# Editing a minibinder against an AraC family ligand binding domain

The target is an AraC family ligand binding domain-containing protein from Enterocloster sp.

Target sequence, possibly one domain of the protein: MRAFFYSGAFNPRLFFYPLSAGHFYCTSGYRVDRSSFDSILIAYIVRGTFSFLYQGRELTAKAGEIALVDCFGPHMYCTHNHLETYWLHISGSNTKELFEELMIKRGCIISPASVIPAHICELFELIKAREAISISRLSSRIYTDHRPV

Starting binder: MIYTVVLDPEANKISYTVGNISEVRPIPPKILKKLKKLGLHGIFVNFTDTDDPDEVFDQILDYLEQLFPD

The predicted pose of the binder on its target:
Amino acid sequence: MRAFFYSGAFNPRLFFYPLSAGHFYCTSGYRVDRSSFDSILIAYIVRGTFSFLYQGRELTAKAGEIALVDCFGPHMYCTHNHLETYWLHISGSNTKELFEELMIKRGCIISPASVIPAHICELFELIKAREAISISRLSSRIYTDHRPV
Amino acid sequence: MIYTVVLDPEANKISYTVGNISEVRPIPPKILKKLKKLGLHGIFVNFTDTDDPDEVFDQILDYLEQLFPD
């Protein structure tokens, strides 16, 4: 992943960068429960369910939805049946402010009507397509952030 | 710089790249057991400040252990 500096029209000192990203498959019993990872998690759900805590309540995102999880403090997410997800942790100087703005405008479960899910999936399918051939080719094909700013 | 990991518990392999270096290593038994129990597999990328493949492998294992708090 490269550092992506977001200097949107309203704050040229704002920095957002992908901290980590992945494409995971897992079954019931998968659970992350951490004190901090200093990021926002953005998770697109391809199949199954993604359950997480928000303000003490368990919320569940399903296939086709995007979950936003504040990982700057204690956080938990899991699946109760199965999960295929493309996920991205973002960090940066104003990432928590971005999370709060998204929560006000969209909430922590988003049902996108656009091509955003296809762009996320395409990025990670390019990464995966190289695993069976050569691991060294994987590094030349990694895209760190395709989300519109 | 970044490292990229293909996590394949069924094959008992962690395959990863950093810079121009590629490695394939077996998954330590404790981590392998947890990954198989959860059916967890896939691919991920993280930042790193090193291109030493031994240090990167240690960072991969540390990351995976954070996915399974005790």

Every structure and outcome here is a computed prediction, not a laboratory measurement.

## 1. S15N + G19P

S15N + G19P is predicted to diminish binding, so the starting design remains the baseline. Binder S15, on strand 2, grazes target I135, whereas N15 has no lasting contact. Loop position 19 has none before or after. Proline may restrict a loop that needs glycine's flexibility, but the contacts leave the loss unexplained.

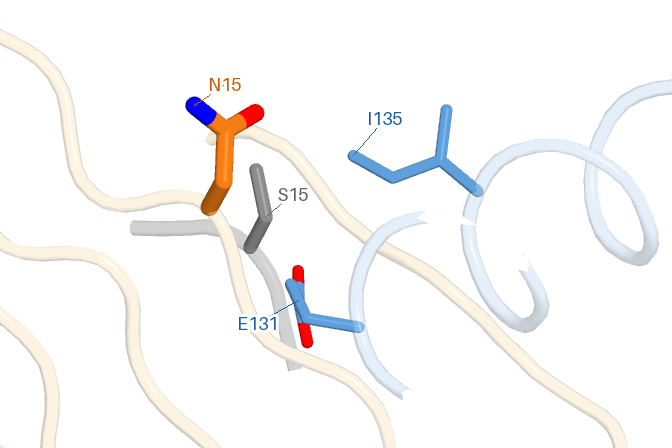
S15N near target E131 and I135, with the old side chain gray, the new one orange and target residues blue. Here and below, any dashes link polar atoms that lie close in one sampled model; a bond that most other predictions lack is treated as absent in the text.

## 2. S22P + I43P

With S22P + I43P, predicted affinity falls sharply. Binder I43, on strand 4, forms a backbone hydrogen bond with target H23 and rests against H23 and K128. P43 keeps the H23 contacts but trades K128 for F124 as the binder shifts. Position 22 stays off the interface. Proline lacks a backbone NH, so either edit could distort its strand.

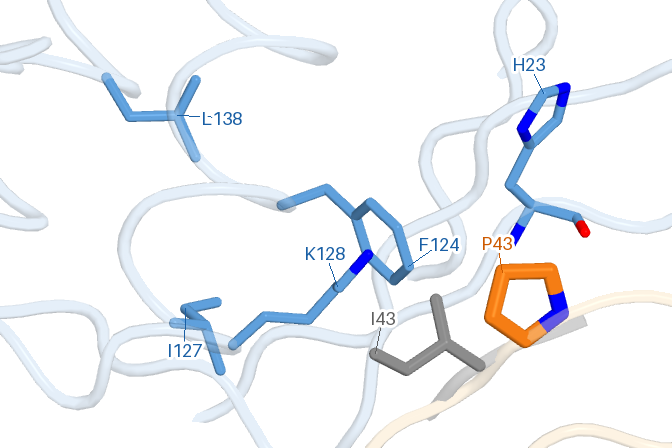
I43P with target H23, F124 and K128.

## 3. V6T + Y63W

V6T + Y63W leaves predicted affinity about level and is not kept. On binder helix 2, Y63 only brushes target W87, while the larger W63 lies against F24 and W87. The binder moves, L67 loses target F24, and position 6 loses faint contacts with target I135 and L138. Gains and losses may cancel.

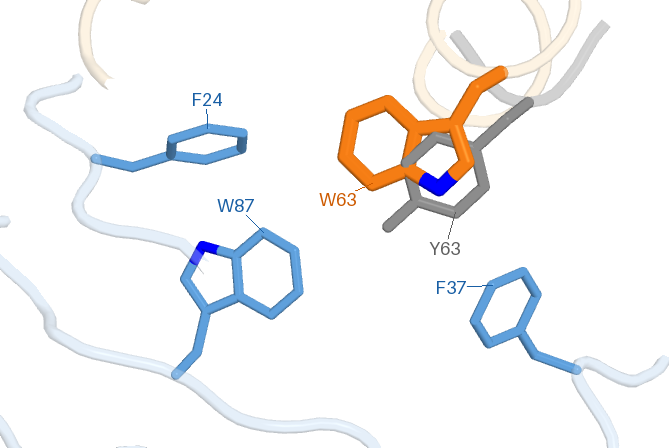
Y63W with target F24, F37 and W87.

## 4. L38F + L40T

The modelled interface deteriorates with L38F + L40T. On binder helix 1, F38 preserves leucine's contacts with target T27, G29 and Y30. In the following loop, L40 touches target F24, C26 and Y30, but T40 reaches only F24, and the binder shifts. Threonine is plausibly too short and polar for this hydrophobic patch.

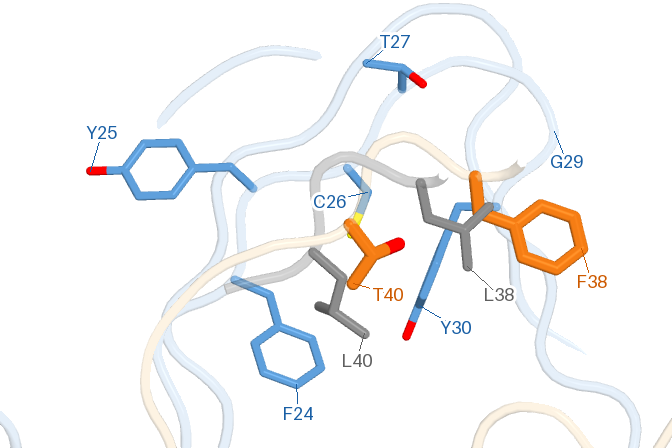
L38F + L40T with target F24, C26, T27 and Y30.

## 5. Y16D + L67K

Y16D + L67K is predicted to diminish binding greatly. Binder L67, on helix 2, originally covers target F24, while Y16 on strand 2 has no stable partner on the target. The candidate cannot be placed reliably, so its contacts are unknown. Lysine may be costly beside an aromatic surface, or aspartate may destabilize the strand.

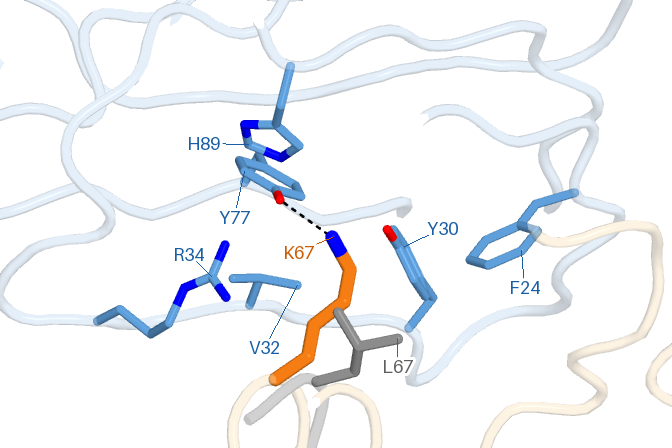
L67K with target F24, Y30, V32 and R34.

## 6. T17E + F44K

Predicted affinity falls steeply with T17E + F44K. In the baseline, F44 on strand 4 nestles against target F24 and W87, while T17 merely skims target I135. How the candidate sits is uncertain. Exchanging an aromatic contact for a charge is the likelier cause, though the edits are not tested separately.

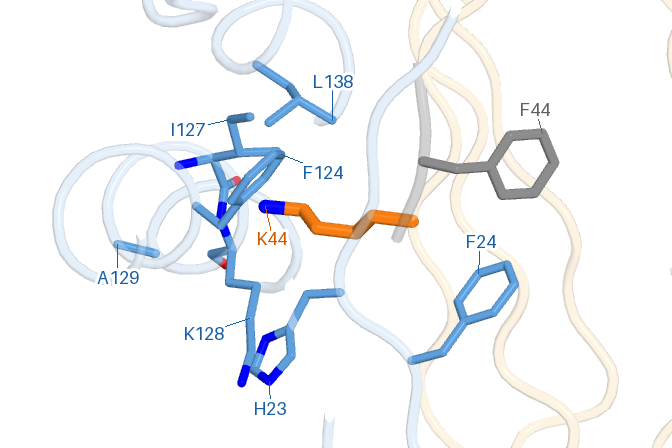
F44K, laid onto the earlier design's pose, with target H23 and F24.

## 7. H41E + N46M

H41E + N46M makes the modelled interface deteriorate badly. Both lie on binder strand 4. E41 retains the backbone hydrogen bond to target Y25 but loses histidine's packing there, while M46 gains closer contact with target S20. The binder shifts, separating L38 from target G29 and L40 from target C26. Histidine's ring may help hold this region in place.

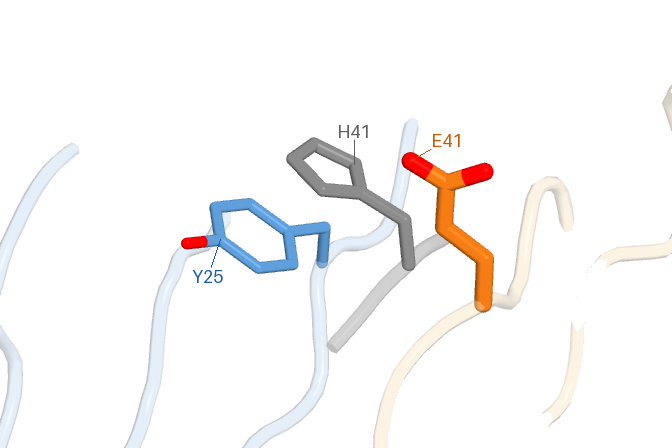
H41E beside target Y25.

## 8. L38M + L67I

L38M + L67I is predicted to boost binding and becomes the baseline. Binder M38 keeps the backbone hydrogen bonding with target T27 and the packing against G29 and Y30. I67 contacts target F24 more loosely than leucine does, and binder F47 picks up target P18. Flexible methionine may fit better, but the contacts do not clearly explain the gain.

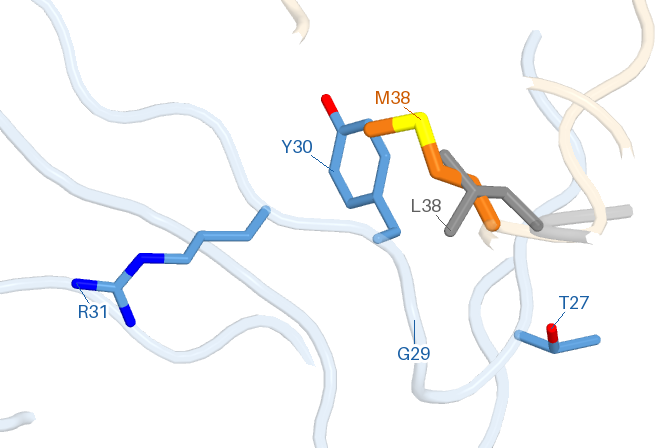
L38M with target T27, G29 and Y30.

## 9. Y16H + L40K

With Y16H + L40K, predicted affinity falls far below the new baseline. Binder H16 loses a marginal contact with target L138. K40 keeps leucine's target partners, F24 and C26, and adds Y30. Contact alone need not be favorable: burying a charge among these nonpolar groups probably carries a heavy cost.

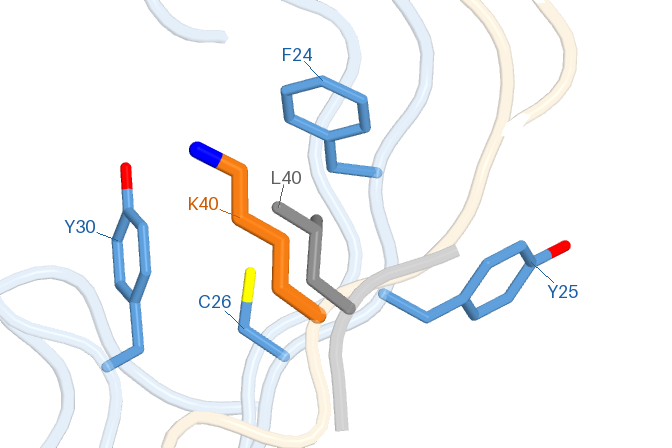
L40K with target F24, C26 and Y30.

## 10. L40F + Q66M

L40F + Q66M is predicted to diminish binding. Like leucine, binder F40 meets target F24 and C26. On helix 2, M66 turns glancing contacts into a backbone hydrogen bond to target R34 and packing against F37. These contacts do not account for the decline, although a rigid ring may fit position 40 poorly.

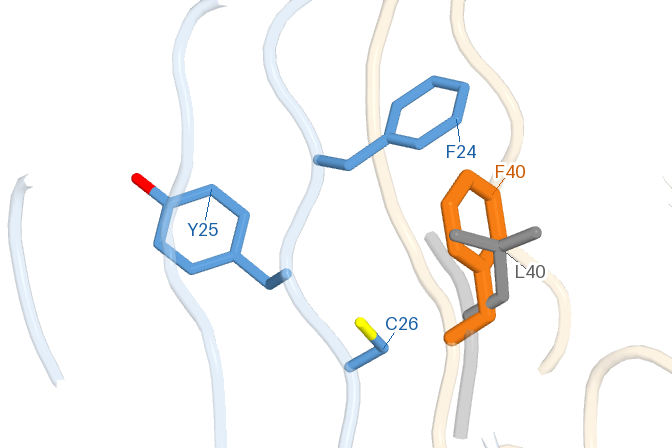
L40F with target F24, Y25 and C26.

## 11. S15I + I67M

The modelled interface improves with S15I + I67M, and both edits join the baseline. Binder position 15 has no lasting target contact either way. Where I67 makes only light contacts, M67 settles against target F37 and W87 and forms a backbone hydrogen bond to R34, although binder F47 loses target L19. Methionine's reach probably suits these aromatic residues, but I15 could also help by stabilizing its strand.

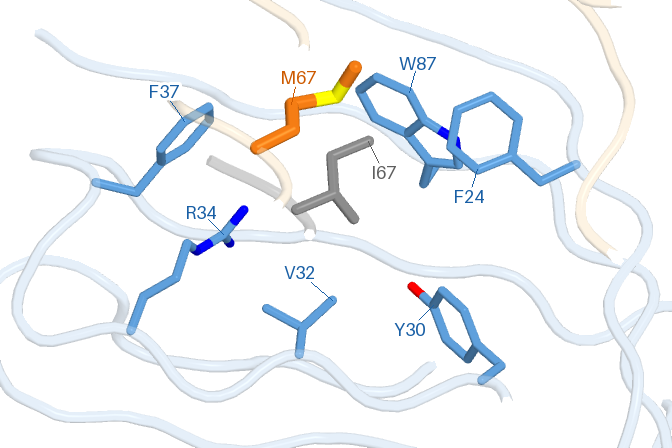
I67M with target R34, F37 and W87.

## 12. K37M + G39E

Predicted affinity hardly moves with K37M + G39E, so the baseline stands. Binder position 37, on helix 1, grazes target G29 with either side chain. Loop residue E39 leans on target T27, which glycine only skims, apparently to little benefit.

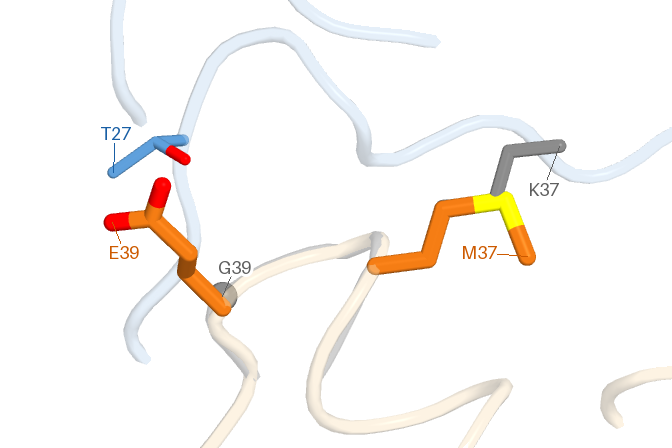
K37M + G39E with target T27, the old binder laid onto the new pose.

## 13. I15L + K37A

I15L + K37A makes little difference to predicted binding and is set aside. Binder L15 stays off the interface and A37 still brushes target G29, while M67 loses target W87. Together with the previous candidate, this suggests that position 37 does not need lysine.

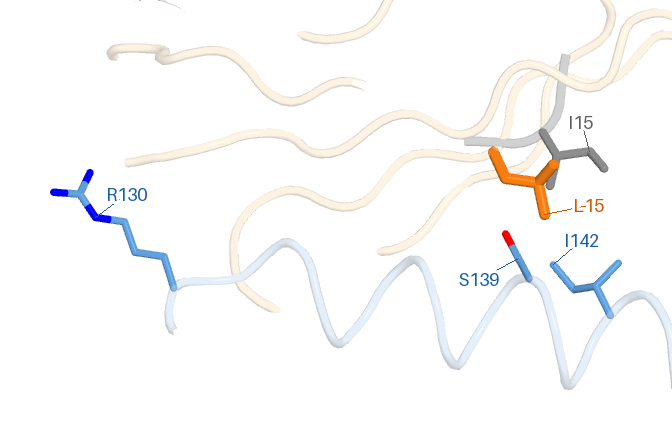
I15L with target R130, S139 and I142.

## 14. V6W + Q66M

The modelled interface is about as good with V6W + Q66M, and neither is retained. On binder strand 1, W6 reaches target I135, where valine has no steady contact. M66 sits more firmly against target F37 than glutamine does. Extra hydrophobic contact here seems to add little.

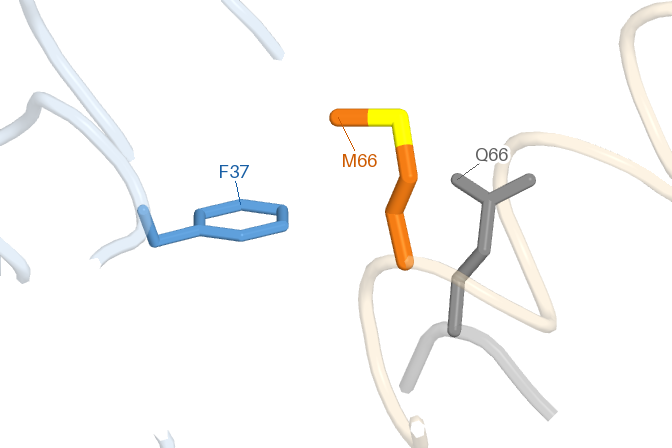
Q66M beside target F37.

## 15. I15F + L40Y

Predicted affinity falls markedly with I15F + L40Y. Binder F15 gains target L138, while Y40 keeps target F24 and C26 but loses Y30. Binder Q66 engages target R34 and F37, as M67 and F68 lose target F37 and V32, respectively. A bulky ring at 40 may disturb the fit more widely.

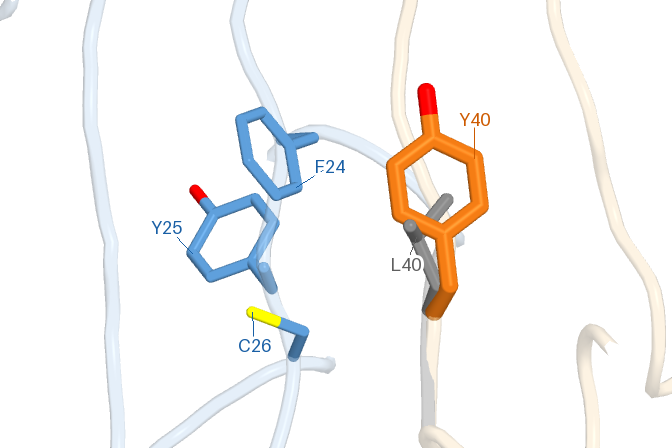
L40Y with target F24, Y25 and C26, the old binder laid onto the new pose.

## 16. L7M + Q66E

L7M + Q66E leaves predicted binding essentially unchanged and is not adopted. Binder M7, on strand 1, and E66 tighten faint contacts with target F24 and F37, respectively, while L40 loses target Y30. Position 66 appears to tolerate polar, nonpolar and acidic side chains.

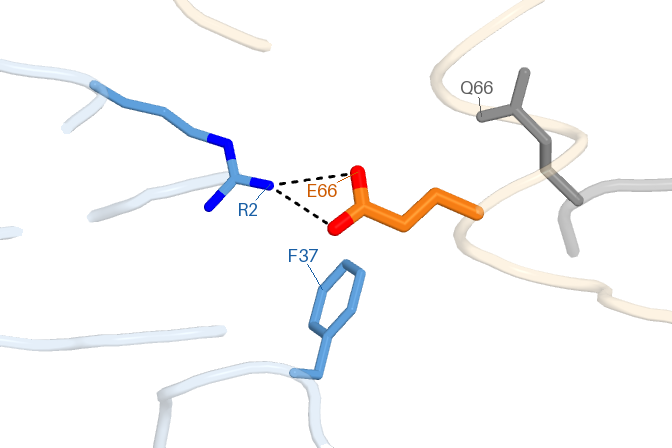
Q66E with target R2 and F37.

## 17. V6D + G42N

With V6D + G42N, the modelled interface deteriorates severely. Binder G42, on strand 4, lightly touches target H23 and F24. N42 hydrogen bonds to H23 and presses against H23, F24 and Y25, while position 6 remains without a target partner. The added contacts do not explain the loss. Asparagine may crowd the paired strands, or aspartate may destabilize strand 1.

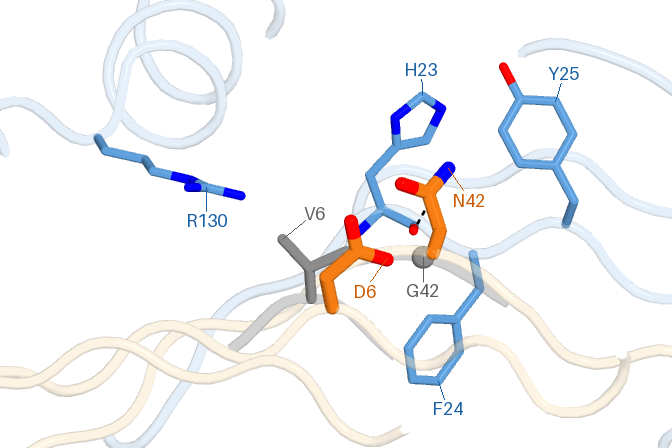
V6D + G42N with target H23, F24, Y25 and R130.

## What this target wants from a binder

Candidate 11 is the best design overall. It carries S15I + L38M + L67M relative to the start, and its predicted binding is far better, with a confidently modelled interface.

Final binder: MIYTVVLDPEANKIIYTVGNISEVRPIPPKILKKLKKMGLHGIFVNFTDTDDPDEVFDQILDYLEQMFPD

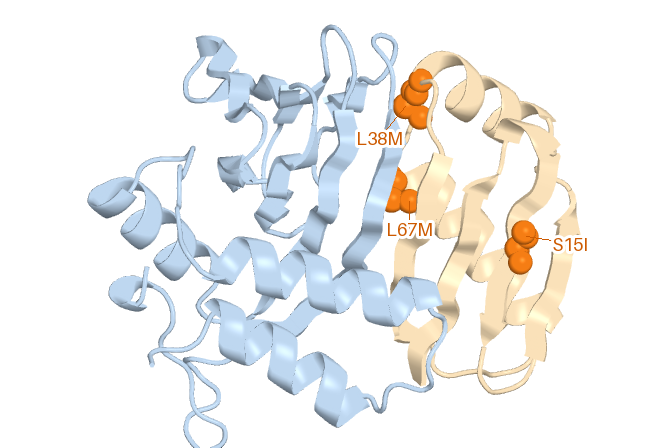
The final complex, with the target pale blue, the binder pale orange and side chains that differ from the start as orange spheres.

The predictions favor strand pairing, with binder H41, I43 and V45 bonded backbone to backbone with target Y25, H23 and A21. Binder M38 extends this bonding to target T27.

Around that strand, they favor hydrophobic side chains of suitable shape: methionine at 38 against target G29 and Y30, leucine at 40 against F24, C26 and Y30, phenylalanine at 44 against F24 and W87, and methionine at 67 against F37 and W87. Binder Y63 adds a hydrogen bond to target S20. Binder positions 37 and 66 appear permissive.

Because the edits come in pairs, what to avoid is inferred. The predictions disfavor every candidate that replaces binder L40, whether with threonine, lysine or an aromatic residue. They also argue against prolines in strands, charges at 41, 44 or 67, aspartate at 6 or 16, and possibly a larger residue in place of G42.